The target is the beta subunit of integration host factor, a bacterial protein that bends DNA. The site spans its N-terminal helices, neighbouring strands and loops, and a helix near the C-terminus.

Target sequence: MTKSELIASLKADNPHLTERDVETIVSTIFDEISNALARGARVELRGFGAFTIKRRDARVGRNPRTGETVSVDEKVVPFFKAGKELRERVNNGTRKNGGSADAASGG

The starting design was a helical minibinder of 86 residues: SPEDLLFAFMDQMYEQQPELIIRLAENVDEAALEELSERELAFRLFFATYFRYEFRKEGNPEIERLMKRYSRAVGRVLQRKLRRRQ

This is the structural model for those sequences.
Amino acid sequence: MTKSELIASLKADNPHLTERDVETIVSTIFDEISNALARGARVELRGFGAFTIKRRDARVGRNPRTGETVSVDEKVVPFFKAGKELRERVNNGTRKNGGSADAASGG
Amino acid sequence: SPEDLLFAFMDQMYEQQPELIIRLAENVDEAALEELSERELAFRLFFATYFRYEFRKEGNPEIERLMKRYSRAVGRVLQRKLRRRQ
């Protein structure tokens, strides 16, 4: 999925949003991600969770079989952690959904 | 790149804990959404849109519709906040 495809889908789902609204939404997100990349900061979303950027240090690892230095470039790895509120909702989701699933198979 | 990182975030949530956003969408509460910032709503909108795309690929139309409904609720609240700011 490309950025353009995501934006097109978002506009199709939300036809009440103007082009300016969408541009503001897009810039808000990418500014936040760019700042997180620049600072190694986390993106906290209240009631949802947090996205952290884990750095895998540029490491000089060694292959123990060859003795060859394996350069592991510094990598920025995304990591999502659900907030307490969201985790509690998942844990309280013991209610069985009777939607398209047939309840006749229930034990 | 910022694009790659954003999509990596969305994909990681989809692969590891897809039930989290499904639960939010099942119990959508626009009053609770009104308490969120434009920033937080924007991210939820992107995630709901991404999840809708992925669930469509898996052939799960019930969850796809749920994500669409959630996206619309988030979008309505976000539009109101954008209008107040402007």

All structures and outcomes here were computed rather than measured, with each mutant's effect inferred from its predicted interface. Each mutant was made from the running best, initially the starting design.

The first mutant changed glutamine 17 to tyrosine, alanine 32 to glutamate and tyrosine 53 to arginine. Its predicted binding paralleled the running best. Tyr17 settled against the target's Phe80 and Ala82, which glutamine had only grazed, and the binder's new Glu32 formed a salt bridge with target Arg89. Position 53 still touched target Met1. The added contacts brought no net benefit, and nothing was kept.

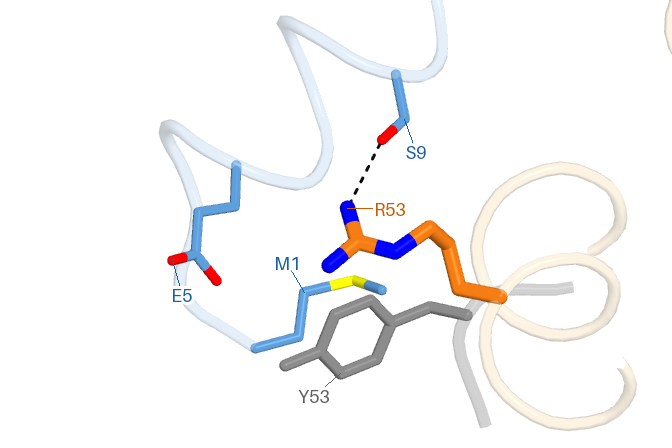
Tyrosine 53 to arginine, with the old side chain in gray, the new one in orange, and target Met1, Glu5 and Ser9 in blue. Each close-up shows one of several predicted models, with close polar atoms joined by dashes; the text counts only contacts that most of the models share.

With arginine 23 to phenylalanine, glutamate 26 to valine and leucine 36 to histidine applied, predicted binding was maintained. Phe23 added target Leu86 and Arg89 to that position's contacts with Val90 and Gly93, while His36 largely lost leucine's packing against target Arg46. Position 26 had no lasting contact either way. A gain and a loss may have cancelled, and the starting design stayed.

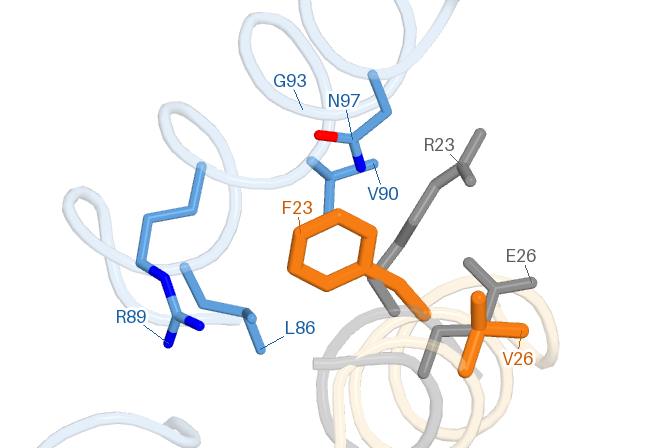
Arginine 23 to phenylalanine and glutamate 26 to valine, with target Leu86, Arg89, Val90 and Gly93.

Tyrosine 53 to arginine was then tried alone, and computed affinity stayed about level. Arginine kept the contact with target Met1 and paired with target Glu5, but the binder's Glu3 lost its salt bridge to target Lys3. Trading one ion pair for another plausibly gained little, and the replacement was left out.

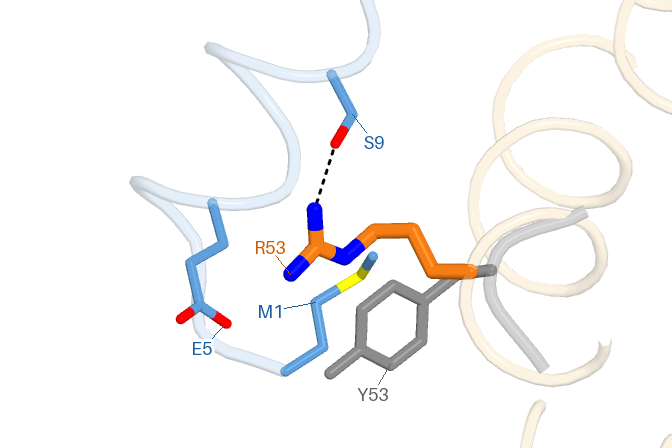
Tyrosine 53 to arginine beside target Met1, Glu5 and Ser9.

In the mutant combining leucine 6 to valine, phenylalanine 43 to leucine and arginine 85 to glutamine, the binder's modelled hold was weaker. Phe43, on helix 4, had sat among target Ile29, Glu32, Ile33, Val43 and Leu45, whereas leucine reached only Ile33 and Leu45. Val6 also fell short of target Ile29, and position 85 lost a faint touch on target Thr24. The smaller side chains probably underfilled this largely hydrophobic surface.

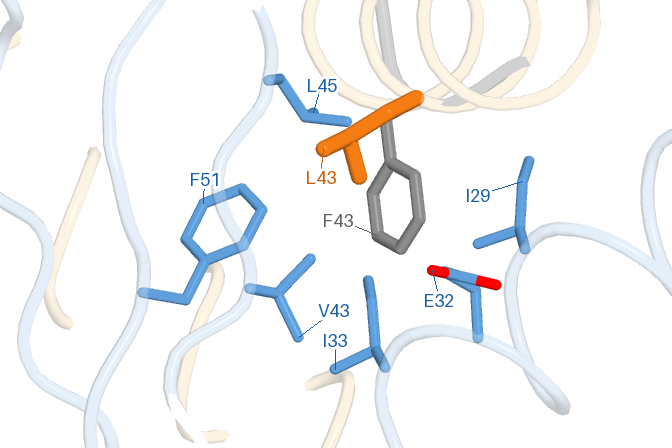
Phenylalanine 43 to leucine among target Ile29, Glu32, Ile33, Val43 and Leu45.

For serine 1 to glycine, phenylalanine 9 to methionine and asparagine 27 to glutamine, binding was expected to rise. Met9, on helix 1, kept target Phe51 and Pro78 but gave up Ile33. Gln27 reached target Arg89, where the shorter asparagine had had no stable partner, and position 1 still just brushed target Leu37. Methionine's flexibility or glutamine's reach may have helped, but neither was tested alone. All three replacements entered the running best.

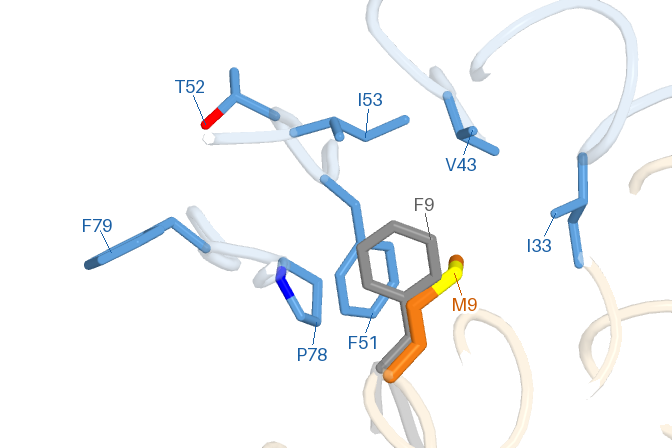
Phenylalanine 9 to methionine, with target Ile33, Val43, Phe51 and Pro78.

A mutant carrying isoleucine 21 to tryptophan, phenylalanine 43 to glutamine and arginine 44 to serine was predicted to underperform the running best by a wide margin. It could not be placed reliably on the target, so its contacts were unknown. Previously, Ile21 had touched target Phe48, Phe43 had filled a hydrophobic pocket, and Arg44 had hydrogen-bonded to the target backbone at Gly47. Crowding, a buried polar group and a lost bond were all plausible causes.

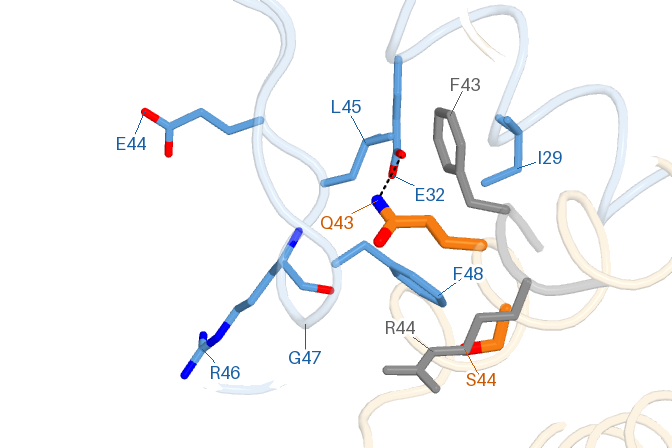
Phenylalanine 43 to glutamine and arginine 44 to serine, with target Ile29, Leu45, Arg46 and Gly47.

With arginine 39 to lysine applied, predicted binding was enhanced. This helix 4 position kept its salt bridge to target Glu32 and its hydrogen bond to the backbone of target Glu44, and now also lay against target Leu45. The slimmer lysine apparently fitted better while supplying the same charge. It was carried forward.

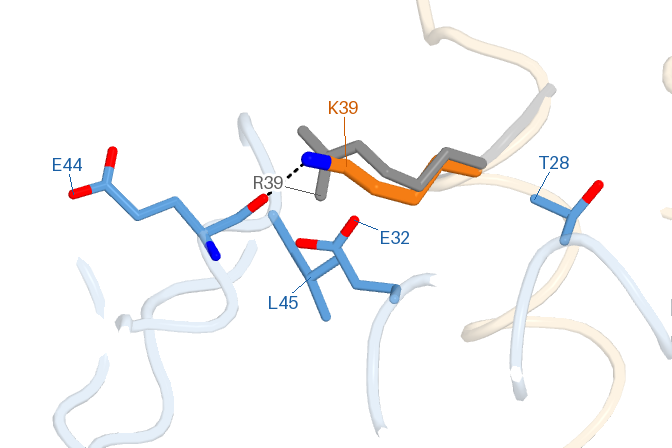
Arginine 39 to lysine near target Glu32, Glu44 and Leu45.

Next came proline 2 to alanine, which left computed affinity much the same. At the start of helix 1, proline had touched target Phe30 and Leu37, and alanine retained only Phe30. The lost contact seemed to matter little, and Pro2 stayed.

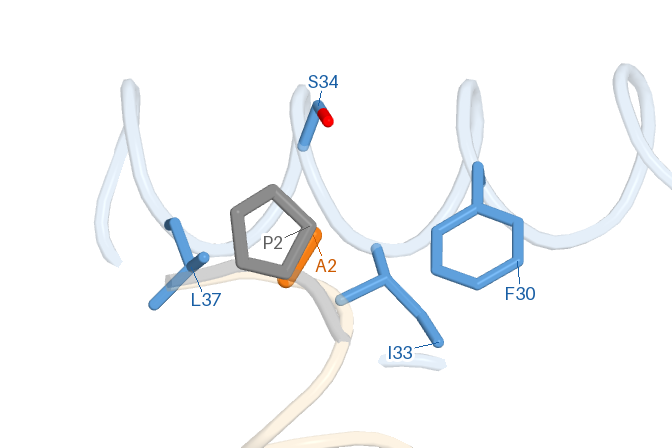
Proline 2 to alanine, with target Phe30, Ile33, Ser34 and Leu37.

In the mutant with leucine 24 to tyrosine and tyrosine 53 to arginine, the predicted hold was far weaker. Tyr24 met the same target residues as leucine (Phe48, Leu86 and Arg89), and Arg53 remained on target Met1, so those contacts did not explain the drop. Since Arg53 had been neutral earlier, Tyr24 was the likelier cause. Its bulk may have shifted helix 2, where Leu20 lost target Phe80 and Arg23 lost its packing against target Arg89.

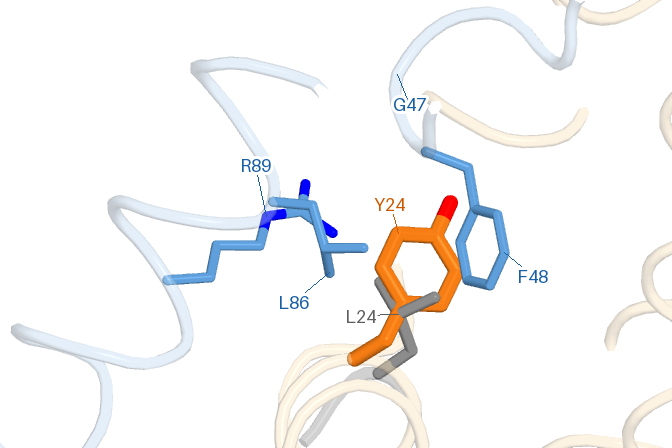
Leucine 24 to tyrosine among target Gly47, Phe48, Leu86 and Arg89.

For leucine 6 to valine and leucine 82 to tyrosine, binding was expected to hold steady. Val6 again lost target Ile29, while Tyr82 covered target Asp21, Thr24 and Ile25 as leucine had. Neither was kept. The apparent tolerance for valine suggested that the earlier mutant containing it had suffered more from its Leu43.

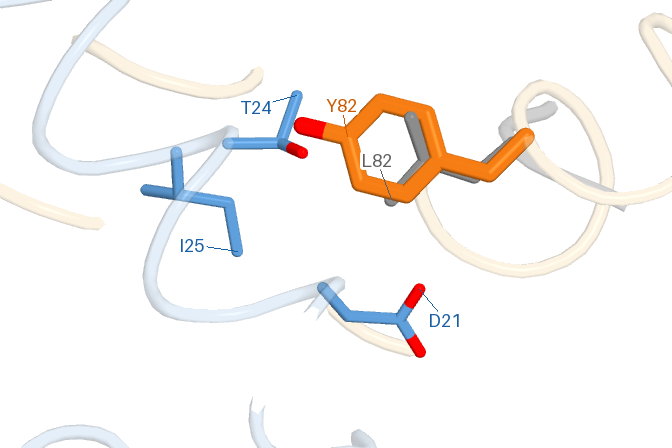
Leucine 82 to tyrosine beside target Asp21, Thr24 and Ile25.

Changing glutamate 35 to asparagine, phenylalanine 43 to histidine and arginine 44 to proline put predicted binding far below the running best. His43 retained only target Ile29 and Leu45, and the hydrogen bonds from position 35 to target Arg46 and from position 44 to target Gly47 disappeared. Histidine is smaller and more polar than phenylalanine, and proline disrupts helices, so several effects may have added up.

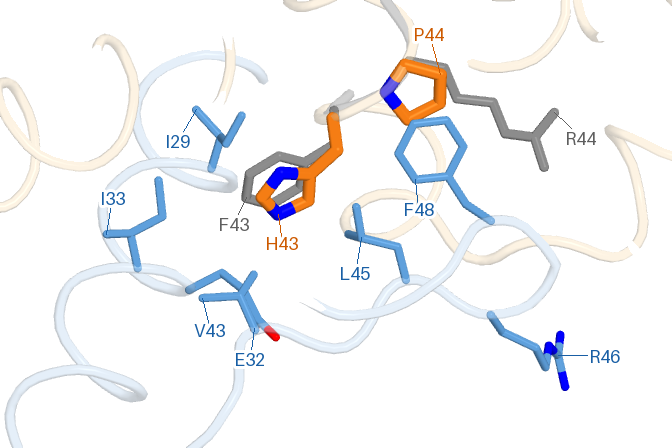
Phenylalanine 43 to histidine and arginine 44 to proline, with target Ile29, Ile33, Leu45 and Arg46.

With leucine 20 to histidine, phenylalanine 47 to methionine and arginine 83 to proline applied, modelled binding was sharply reduced. Leu20 had rested on target Phe80, Leu86 and Val90, but histidine instead met target Phe48 and the Gly47 backbone. Met47 lost target Phe51, and Pro83 could not keep the salt bridge to target Asp21. New polar contacts apparently did not repay these losses, though no single replacement could be blamed.

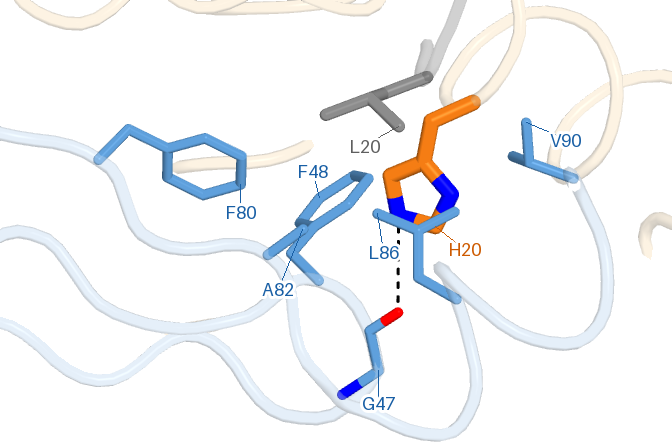
Leucine 20 to histidine, with target Gly47, Phe48, Phe80, Leu86 and Val90.

Leucine 20 to glutamate was tried by itself, and computed affinity worsened. Of the target patch formed by Phe80, Leu86 and Val90, glutamate only skimmed Leu86. Burying a carboxylate against nonpolar groups is costly. Together with histidine's departure from the same patch, this suggested that position 20 needed a hydrophobic side chain.

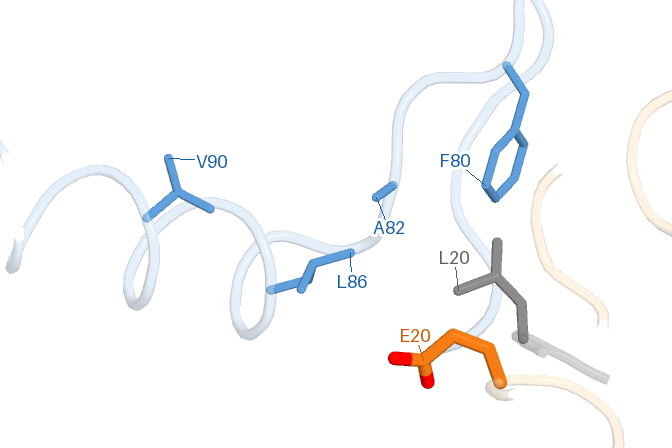
Leucine 20 to glutamate near target Phe80, Ala82, Leu86 and Val90.

In the mutant pairing phenylalanine 43 to leucine with arginine 85 to serine, the modelled hold was much weaker. Leu43 kept target Ile29 and Leu45 but lost Glu32, Ile33 and Val43, and the binder's Lys39 lost its bond to the target backbone. Ser85 gave up only a marginal contact with target Thr24. Position 43 was therefore the likely cause, implying that hydrophobicity without the ring's size and shape was insufficient.

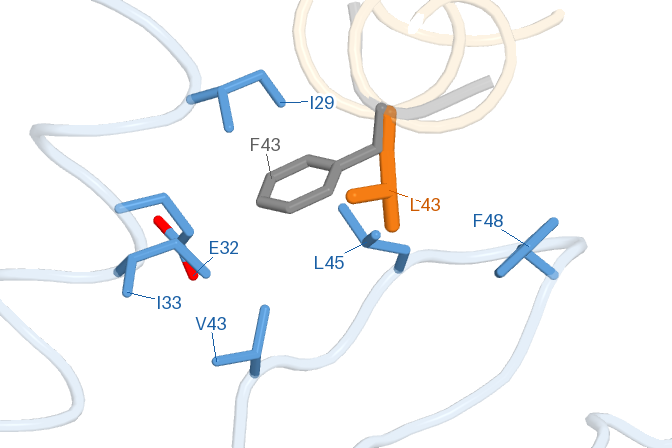
Phenylalanine 43 to leucine, with target Ile29, Glu32, Ile33, Val43 and Leu45.

For leucine 6 to glutamine, lysine 39 to arginine and leucine 78 to phenylalanine, binding was expected to fall. Arg39 undid the earlier favorable replacement and lost target Leu45, which may have been enough to explain the result. Gln6 also lost target Ile29 and brought a polar amide beside target Phe30 and Ile33. Phe78 simply kept leucine's contact with target Ile25.

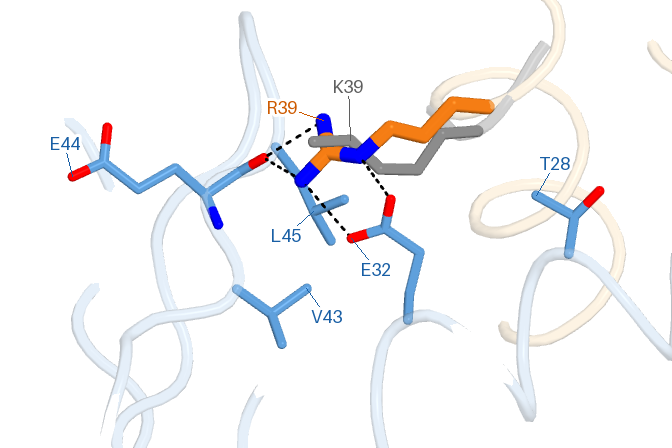
Lysine 39 to arginine near target Glu32, Glu44 and Leu45.

The mutant with leucine 6 to tyrosine and leucine 78 to arginine was predicted to bind less well than the running best. Tyr6 kept target Ile29, Phe30 and Ile33 and added the target's own Leu6. Arg78 stayed on target Ile25 and gained a salt bridge to target Asp21. These richer contacts did not explain the decline, though placing polar groups against nonpolar surfaces may have carried a cost.

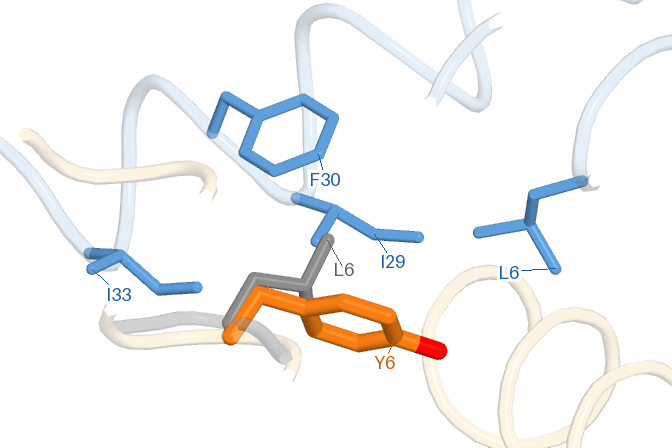
Binder leucine 6 to tyrosine, with target Leu6, Ile29, Phe30 and Ile33.

With glutamine 17 to tyrosine and alanine 32 to glutamate applied, predicted binding was enhanced, and both were kept. The loop residue Tyr17 turned a glancing contact with target Phe80 into aromatic packing. On helix 3, Glu32 paired with target Arg89, where alanine had made no lasting contact. The same pair had shown no benefit alongside Arg53 in the starting design, so its value seemed to depend on the surrounding sequence.

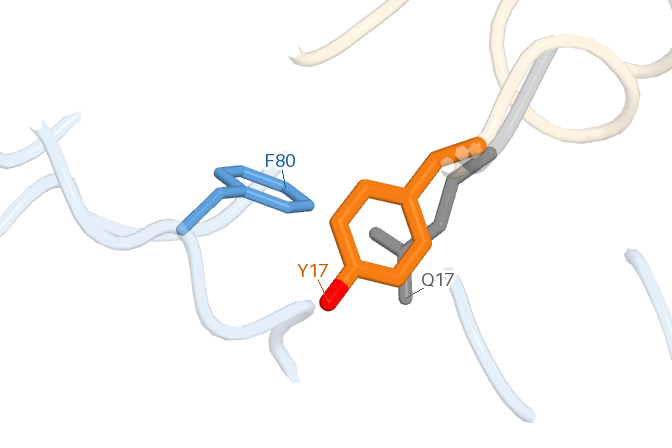
Glutamine 17 to tyrosine beside target Phe80.

Tyrosine 17 to leucine followed, and computed affinity worsened. Leucine still touched target Phe80, so the contact alone did not account for the difference, but a flat ring probably matched that phenylalanine better than a branched chain. Tyr17 stayed.

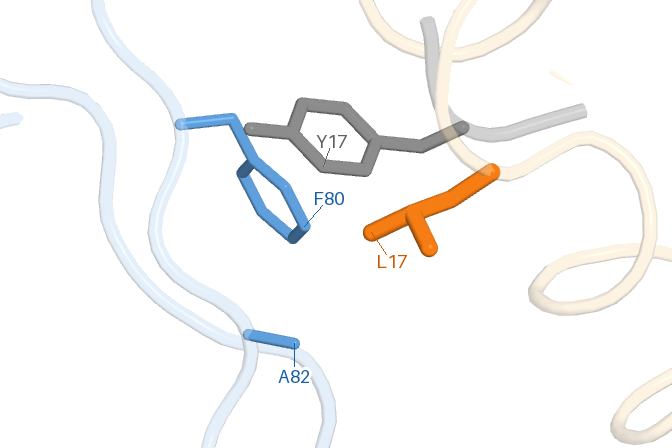
Tyrosine 17 to leucine, with target Phe80 and Ala82.

The overall best design carried serine 1 to glycine, phenylalanine 9 to methionine, glutamine 17 to tyrosine, asparagine 27 to glutamine, alanine 32 to glutamate and arginine 39 to lysine. Its predicted binding was far better than the starting design's, and its interface was modelled with confidence.

Final sequence: GPEDLLFAMMDQMYEQYPELIIRLAEQVDEAELEELSEKELAFRLFFATYFRYEFRKEGNPEIERLMKRYSRAVGRVLQRKLRRRQ

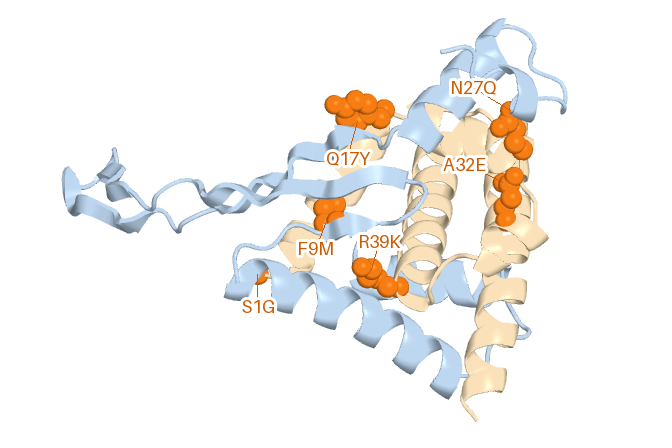
The whole final complex, with the target in pale blue, the binder in pale orange, and side chains that differ from the start as orange spheres.

Overall, the predictions favored a binder that covered the target's hydrophobic surfaces with closely fitting side chains. On helix 4, that meant phenylalanine at 43 against target Ile29, Ile33, Val43 and Leu45, flanked by the binder's Phe46 and Phe47. On helix 2, it meant leucines at 20 and 24 around target Leu86, with tyrosine at nearby position 17 against target Phe80. Helix 1 added nonpolar packing through Leu5, Leu6 and Met9, and valine appeared tolerable at 6.

Among polar contacts, the clearest preference was for lysine over arginine at 39, facing target Glu32. The best design also kept Arg44 bonded to the target backbone and set its Gln27 and Glu32 against target Arg89, although those contributions were never isolated. Binder positions 2, 53 and 82 seemed more forgiving.

The predictions argued against smaller or polar residues at 43, polar or charged ones at 20, a bulky ring at 24, and probably polar groups at 6 or prolines within the contacting helices. Extra contacts or salt bridges alone did not reliably improve predicted binding, which seemed to depend more on whether a side chain's size and polarity suited the surface it faced.